# Mutating a nanobody against a DUF6894 domain-containing protein

The target is a DUF6894 domain-containing protein from Methylobacteriaceae: MPRYFFNVIDGTNLHDDEGTDLPDLETARCVAIRYAGALLEESGLRLRFGDTWHLEATDEARNVLFQLDFRVRPTP

The starting nanobody, numbered sequentially along its chain, is: QVQLVESGGGLVQAGGSLRLSCAASGRSSIVQSMGWFRQAPGKERESVAAINRVNGETHYADSVKGRFTISRDNSKNTVYLQMNSLKPEDTAVYYCAAGLRLNLLNIDRYSYWGQGTQVTVSS

In silico complex, binder last:
């Protein structure tokens, strides 16, 4: 079963040293979305207009498999 | 908010067994990990066992491997710690904790804590 690592890139960088065994990449994407939602709910007051928040999903070799990007963008 | 209520502590002879329970309520759907921690008098709180709510993976402190088992009920709202072959050094207040992060063993990753339940192992 592949092992996925979910790293938050937001200046404080929450590093995933343990990983989670999941059956496939599509499952990992769903898990990453739920995880990102929980973390953003916890820390949402810290994101300002123009700030970015990223979650990288990697394999055991640190290859980035996909990334989630979240940004609070004002519109002119 | 997530509320955690422990039960099952008490006094037991060395070599005996106890089963602790921790019921989670409130917004428990955002919890990624649950675990048991313990604190003996004059010592720092330490990790005992934890479970990943996403895939069910478990981790144990070396001092309890083979003696303690963490598990959860079918609803995943309650976790249990089965403690077998208890020793006097297992005497501590045991705390249930819940975290919003996928890391299991780092105490700093746990945001919600129960009140604690006393476990006393007599020789």
């Amino acid at each position: 079963m592949p092992r996925y690592f979910f790293n938050v890139i937001d200046g404080t960088n929450l590093h995933d040293d343990e990983g989670t065994d999941l059956p496939d990449l599509e499952t990992a994407r769903c898990v990453a979305i739920r995880y990102a939602g929980a973390l953003l709910e916890e820390s949402g007051l810290r994101l300002r207009f123009g700030d970015t928040w990223h979650l990288e999903a990697t394999d055991e070799a640190r290859n980035v498999l996909f990334q989630l990007d979240f940004r609070v963008r004002p519109t002119p | 908010q997530v509320q955690l209520v422990e039960s099952g502590g008490g006094l037991v002879q060395a070599g005996g067994s106890l089963r602790l329970s921790c019921a989670a309520s409130g917004r428990s759907s955002i919890v990624q990990s649950m675990g048991w921690f313990r604190q003996a008098p004059g010592k720092e709180r330490e990790s005992v066992a934890a479970i990943n709510r996403v895939n069910g993976e478990t981790h144990y402190a070396d001092s309890v491997k083979g003696r303690f088992t963490i598990s959860r009920d079918n609803s995943k709202n309650t976790v249990y710690l089965q403690m077998n072959s208890l020793k006097p050094e297992d005497t501590a207040v045991y705390y249930c904790a819940a975290g919003l992060r996928l890391n299991l063993l780092n105490i700093d990753r746990y945001s919600y804590w129960g009140q604690g339940t006393q476990v006393t192992v007599s020789s």

All structures and binding outcomes here come from computation, not from experiment.

## Leucine 105 to arginine

Leu105, in the binder's CDR3, makes a backbone hydrogen bond to target Glu18. With arginine here, the modelled interaction gets stronger, and this mutant becomes the reference, the design on which further mutations are made. Arg105 keeps the backbone bond, lies against Glu18 and forms a salt bridge with it. The gain probably comes from putting a long, positive side chain beside an acidic loop.

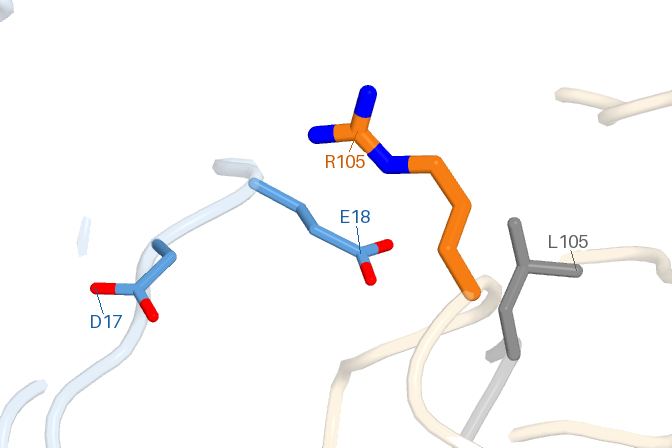
Leucine 105 to arginine, with the old side chain in gray, the new one in orange, and target Asp17 and Glu18 in blue. Dashes in these pictures mark polar contacts in a single prediction; the text goes by what most predictions agree on, which may be fewer bonds.

## Glutamate 57 to arginine

Glu57 in CDR2 forms a salt bridge with target Arg3 but also sits near the like-charged Asp21. Reversing its charge is predicted to weaken binding greatly. Arg57 cannot be placed reliably, though a plausible explanation is that attraction to Arg3 turns into repulsion.

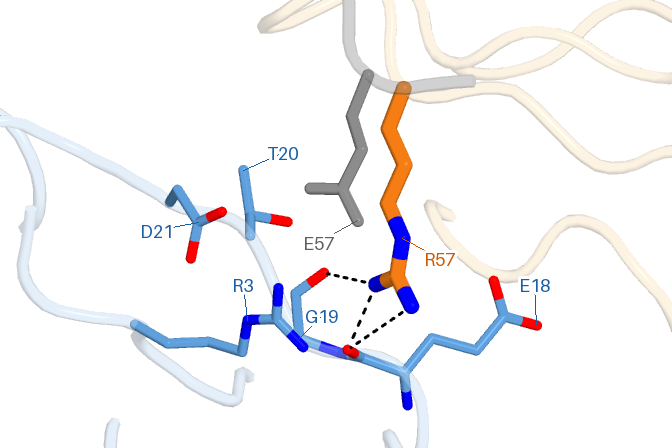
Glutamate 57 to arginine, near target Arg3, Thr20 and Asp21.

## Asparagine 55 to aspartate and arginine 101 to histidine

Asn55 in CDR2 rests on target Thr20 and hydrogen-bonds to the backbone of Asp21, while Arg101 in CDR3 touches target Leu39. The double mutant is far inferior by the score. Asp55 only grazes target Met1 and Asp21, His101 lies against target Tyr35, and several CDR1 and CDR3 contacts shift. A new negative charge beside Asp21 is suspect, but this mutant alone cannot separate the two mutations.

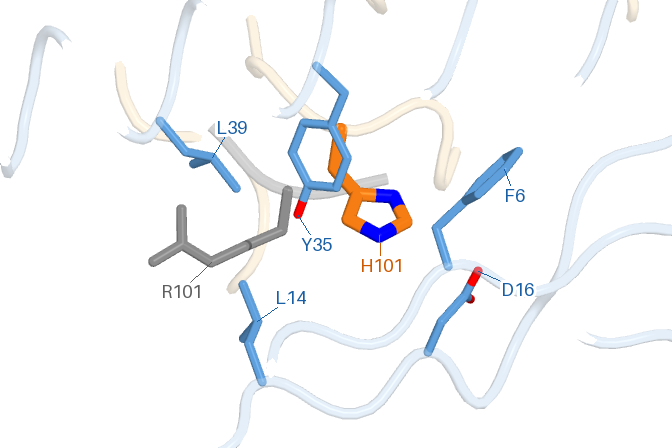
Arginine 101 to histidine, with target Leu14, Tyr35 and Leu39.

## Arginine 101 to threonine

In the reference, Arg101 leans on Leu39 of the target helix. Predicted binding is weaker with threonine. Thr101 touches target Tyr35 instead, and three binder contacts disappear: Arg27 with target Glu42, Gln32 with Tyr35, and Asn55 with Thr20. Threonine may be too short to reach Leu39.

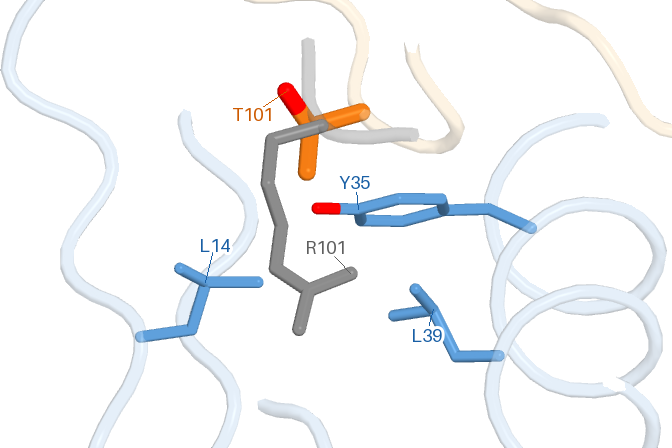
Arginine 101 to threonine, beside target Leu14, Tyr35 and Leu39.

## Asparagine 55 to aspartate

Asn55, which contacts target Thr20 and the Asp21 backbone, now changes on its own. The mutation is computed to be highly unfavorable. The model gives Asp55 no dependable position, so repulsion from Asp21 remains an inference. This mutation could be enough to account for the earlier double mutant's loss.

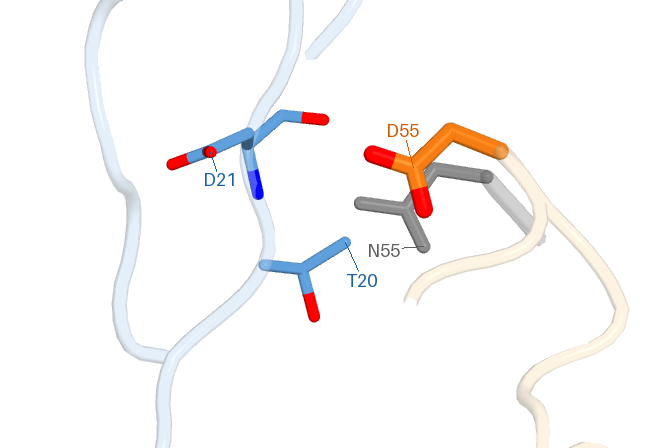
Asparagine 55 to aspartate, overlaid on the reference pose, with target Thr20 and Asp21.

## Leucine 104 to lysine

Leu104 in CDR3 holds target Glu18 through a backbone hydrogen bond. Lysine leaves predicted binding about the same and is not carried forward. The backbone bond survives, Lys104 adds a salt bridge to Glu18, and binder Asn103 gains a hydrogen bond to target Asp17. With Arg105 already paired to Glu18, a second positive charge may have little to add.

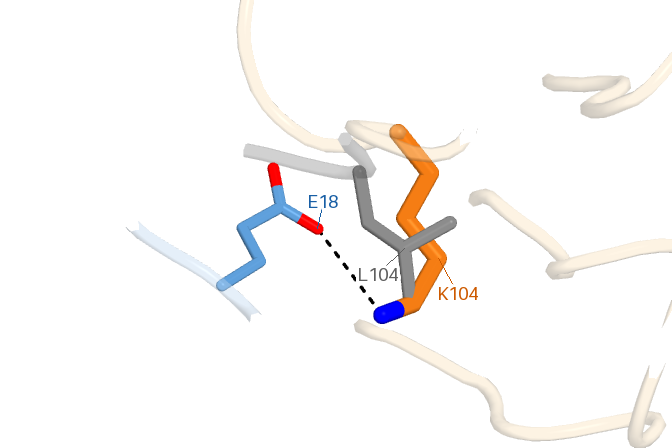
Leucine 104 to lysine, next to target Glu18.

## Leucine 102 to tryptophan and asparagine 103 to arginine

In CDR3, Leu102 nestles against target Phe6 and Tyr35, with a backbone hydrogen bond to the latter, and Asn103 touches target Glu18. The modelled interaction gets much weaker when both change. Neither new residue can be located with confidence. Tryptophan may be too large for the leucine's site, but the arginine could also be responsible.

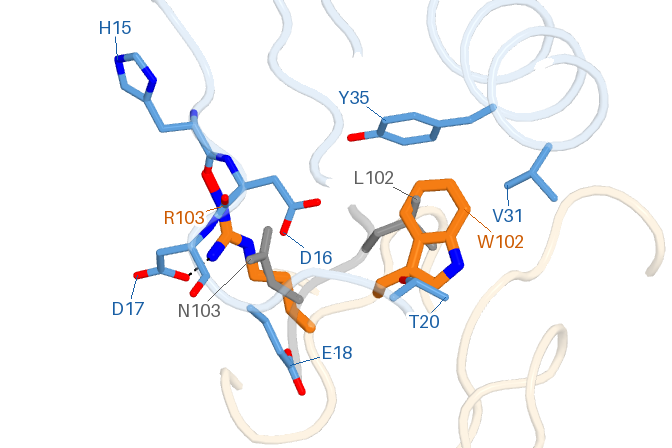
Leucine 102 to tryptophan and asparagine 103 to arginine, among target Asp16, Glu18, Val31 and Tyr35.

## Glutamine 32 to asparagine and arginine 101 to histidine

Gln32 in CDR1 lies against target Tyr35, and Arg101 against target Leu39. Together these mutations are predicted to strengthen binding, and both enter the reference. Asn32 hardly reaches Tyr35, whereas His101 hydrogen-bonds to it and contacts both Tyr35 and Leu39.

Binder Leu100 also gains target Ala38 and Leu39, and binder Asn103 bonds to target Asp16. A few contacts go, including the salt bridge from Arg27 to target Glu42. Histidine's compact polar ring seems to suit this face of the helix, perhaps with the shorter Asn32 making room, but neither mutation is tested alone.

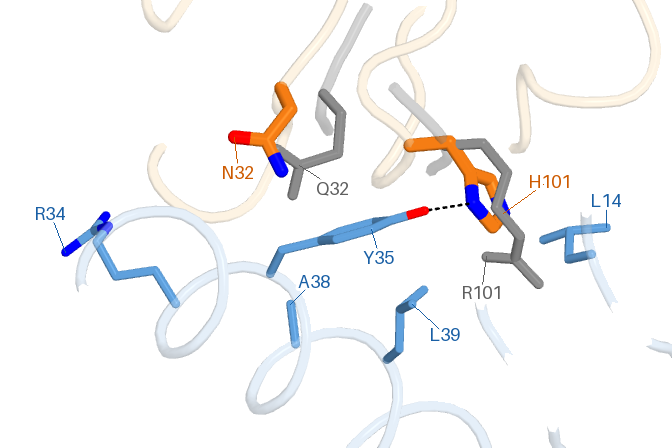
Glutamine 32 to asparagine and arginine 101 to histidine, facing target Arg34, Tyr35, Ala38 and Leu39.

## Asparagine 103 to leucine

Binder Asn103 now hydrogen-bonds to target Asp16 and touches Glu18. The leucine mutant is superior by the score and takes over as the reference. Leu103 gives up the hydrogen bond but spreads across target Leu14, Asp16 and Glu18. Covering Leu14 and the carbon portions of the acidic residues probably outweighs that loss, along with the lost contacts of binder Leu100 with target Ala38 and binder Arg109 with target His15.

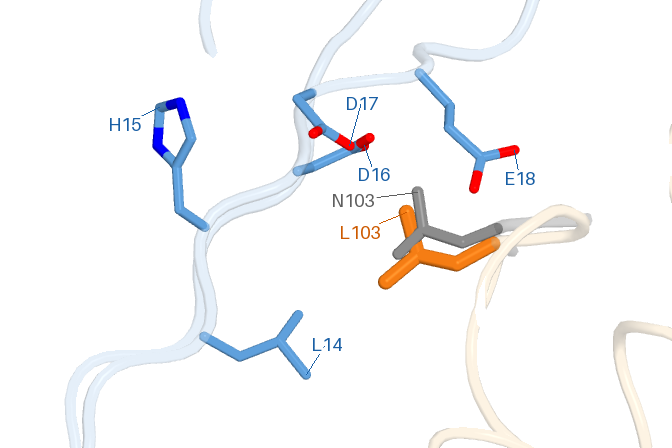
Asparagine 103 to leucine, alongside target Leu14, Asp16 and Glu18.

## Leucine 100 to tyrosine

Leu100 in CDR3 sits on Leu39 and Glu42 of the target helix. Predicted binding is far weaker with tyrosine. Tyr100 touches the same two residues, while binder Asn52 loses its hydrogen bond to target Thr20. The larger ring may shift the binder, but the contacts do not explain so large a drop.

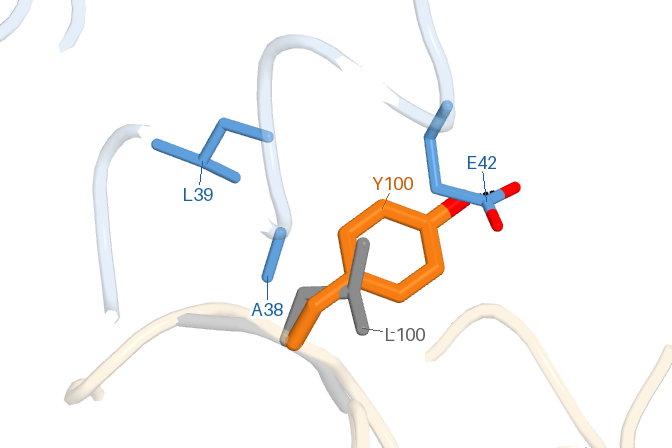
Leucine 100 to tyrosine, against target Ala38, Leu39 and Glu42.

## Asparagine 55 to serine

Asn55 still rests on target Thr20 and bonds to the Asp21 backbone. Serine is computed to be roughly neutral, and the reference keeps asparagine. Ser55 only brushes those two residues, so the asparagine's contacts appear dispensable. That points to charge as the likely trouble with aspartate.

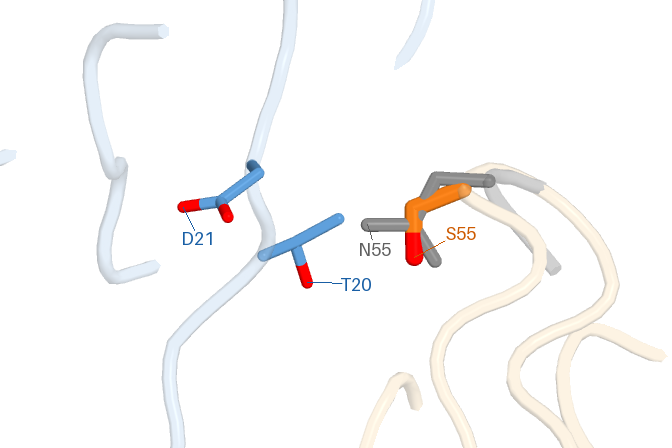
Asparagine 55 to serine, near target Thr20 and Asp21.

## Leucine 104 to tyrosine

Leu104 meets target Glu18 through its backbone. With tyrosine, the modelled interaction is essentially unchanged, and leucine stays. Tyr104 makes the same bond, which needs no particular side chain. The hydrogen bond from binder Asn52 to target Thr20 disappears here at no evident cost.

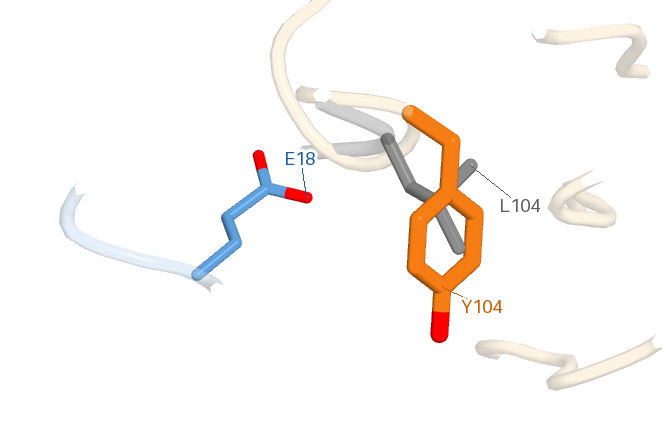
Leucine 104 to tyrosine, beside target Glu18.

## Leucine 103 to serine and leucine 104 to aspartate

Leu103 covers target Leu14, Asp16 and Glu18, and the Leu104 backbone bonds to Glu18. Replacing the pair is computed to be unfavorable. Ser103 hydrogen-bonds to Asp16 but loses Leu14, while Asp104 keeps the backbone bond and brings a negative charge close to Glu18. Lost nonpolar contact and repulsion could each contribute.

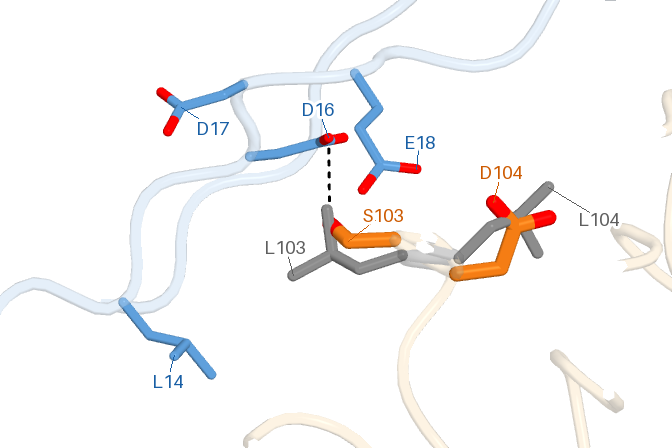
Leucine 103 to serine and leucine 104 to aspartate, with target Leu14, Asp16 and Glu18.

## Asparagine 52 to valine

Asn52 in CDR2 hydrogen-bonds to target Thr20. Valine is predicted to weaken binding sharply. Val52 finds no lasting contact with the target, and binder Asn55 slips off Thr20. Since the Tyr104 mutant loses the same hydrogen bond harmlessly, the branched valine may also be disturbing the shape of CDR2.

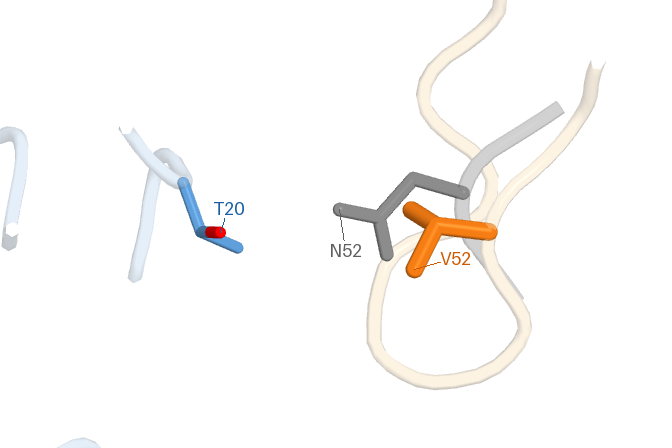
Asparagine 52 to valine, next to target Thr20.

## Leucine 104 to asparagine

Leu104, with its backbone bond to target Glu18, changes to a short polar residue. This mutant is inferior by the score. The bond persists, but binder Arg105 now comes close to the like-charged target Arg3. Leucine, lysine and tyrosine all offer more nonpolar surface than asparagine, which may help hold this part of CDR3 in place.

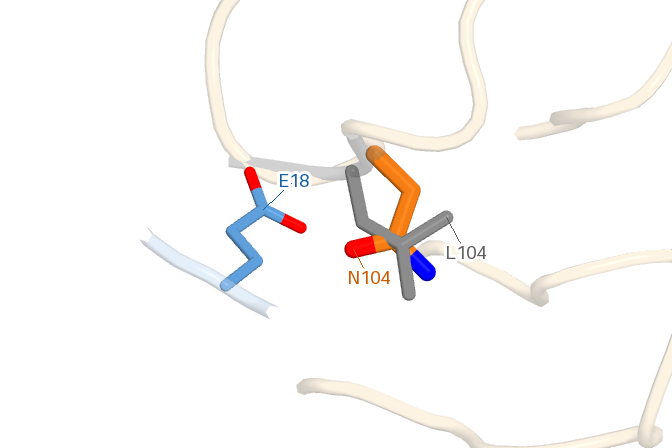
Leucine 104 to asparagine, with target Glu18.

## Serine 29 to glycine

Ser29 in CDR1 makes a backbone hydrogen bond to target Arg34. Predicted binding hardly moves with glycine, so the reference stands. Gly29 has only a glancing contact with Arg34, suggesting that the bond contributes little.

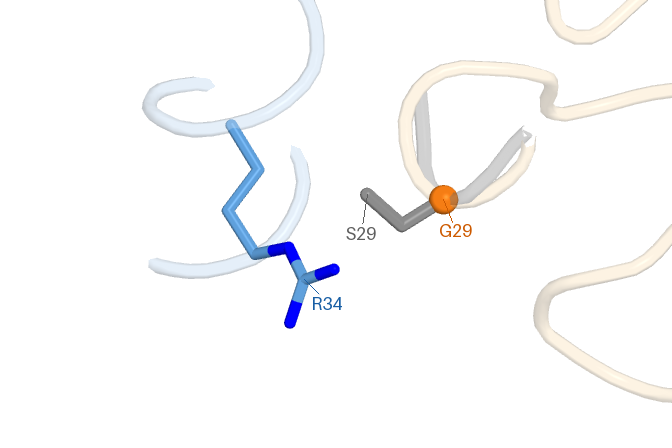
Serine 29 to glycine, near target Arg34.

## Arginine 109 to tyrosine

Arg109 in CDR3 lies against target Leu14. The tyrosine mutant is level with the reference by the score and is not kept. Tyr109 touches the same leucine, so this contact probably depends on surface more than on charge.

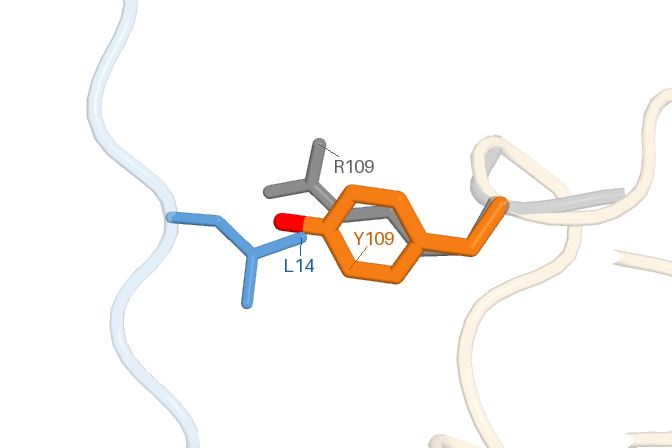
Arginine 109 to tyrosine, beside target Leu14.

## The final design

The best design carries glutamine 32 to asparagine, arginine 101 to histidine, asparagine 103 to leucine and leucine 105 to arginine. Its predicted binding is far stronger than that of the starting nanobody, and its interface is modelled with moderate confidence.

Its sequence is: QVQLVESGGGLVQAGGSLRLSCAASGRSSIVNSMGWFRQAPGKERESVAAINRVNGETHYADSVKGRFTISRDNSKNTVYLQMNSLKPEDTAVYYCAAGLHLLLRNIDRYSYWGQGTQVTVSS

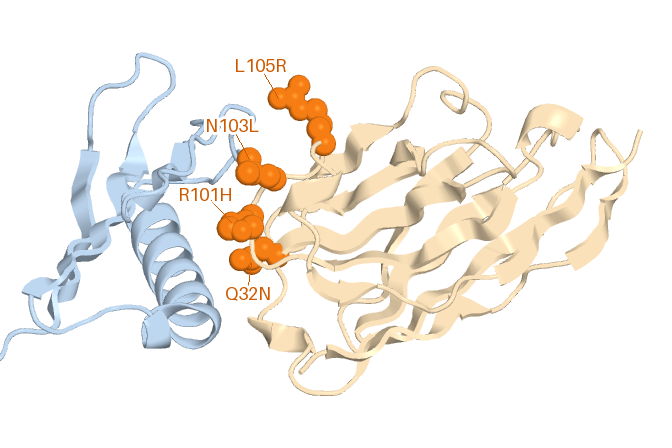
The final complex, with the target in pale blue, the binder in pale orange and the mutated side chains as orange spheres.

## What this target wants from a binder

The predictions favor a CDR3 that spans the target's helix and its acidic loop. On the helix side, that means leucine at binder position 100 against Leu39 and Glu42, histidine at 101 bonded to Tyr35 (favored together with asparagine at 32), and leucine at 102 against Tyr35 and the strand residue Phe6. On the loop side, it means a nonpolar side chain at 103 reaching Leu14, backbone bonds from 104 and 105 to Glu18, and arginine at 105 to pair with that glutamate. In CDR2, the predictions favor asparagine at 52, a small neutral residue at 55, and glutamate at 57 opposite target Arg3.

Binder position 29 tolerates glycine, 109 tolerates tyrosine, and 104 accepts lysine or tyrosine. The predictions argue against a negative charge at 55, a positive one at 57, valine at 52, tyrosine at 100, threonine at 101, short polar residues at 104, and tryptophan at 102 combined with arginine at 103.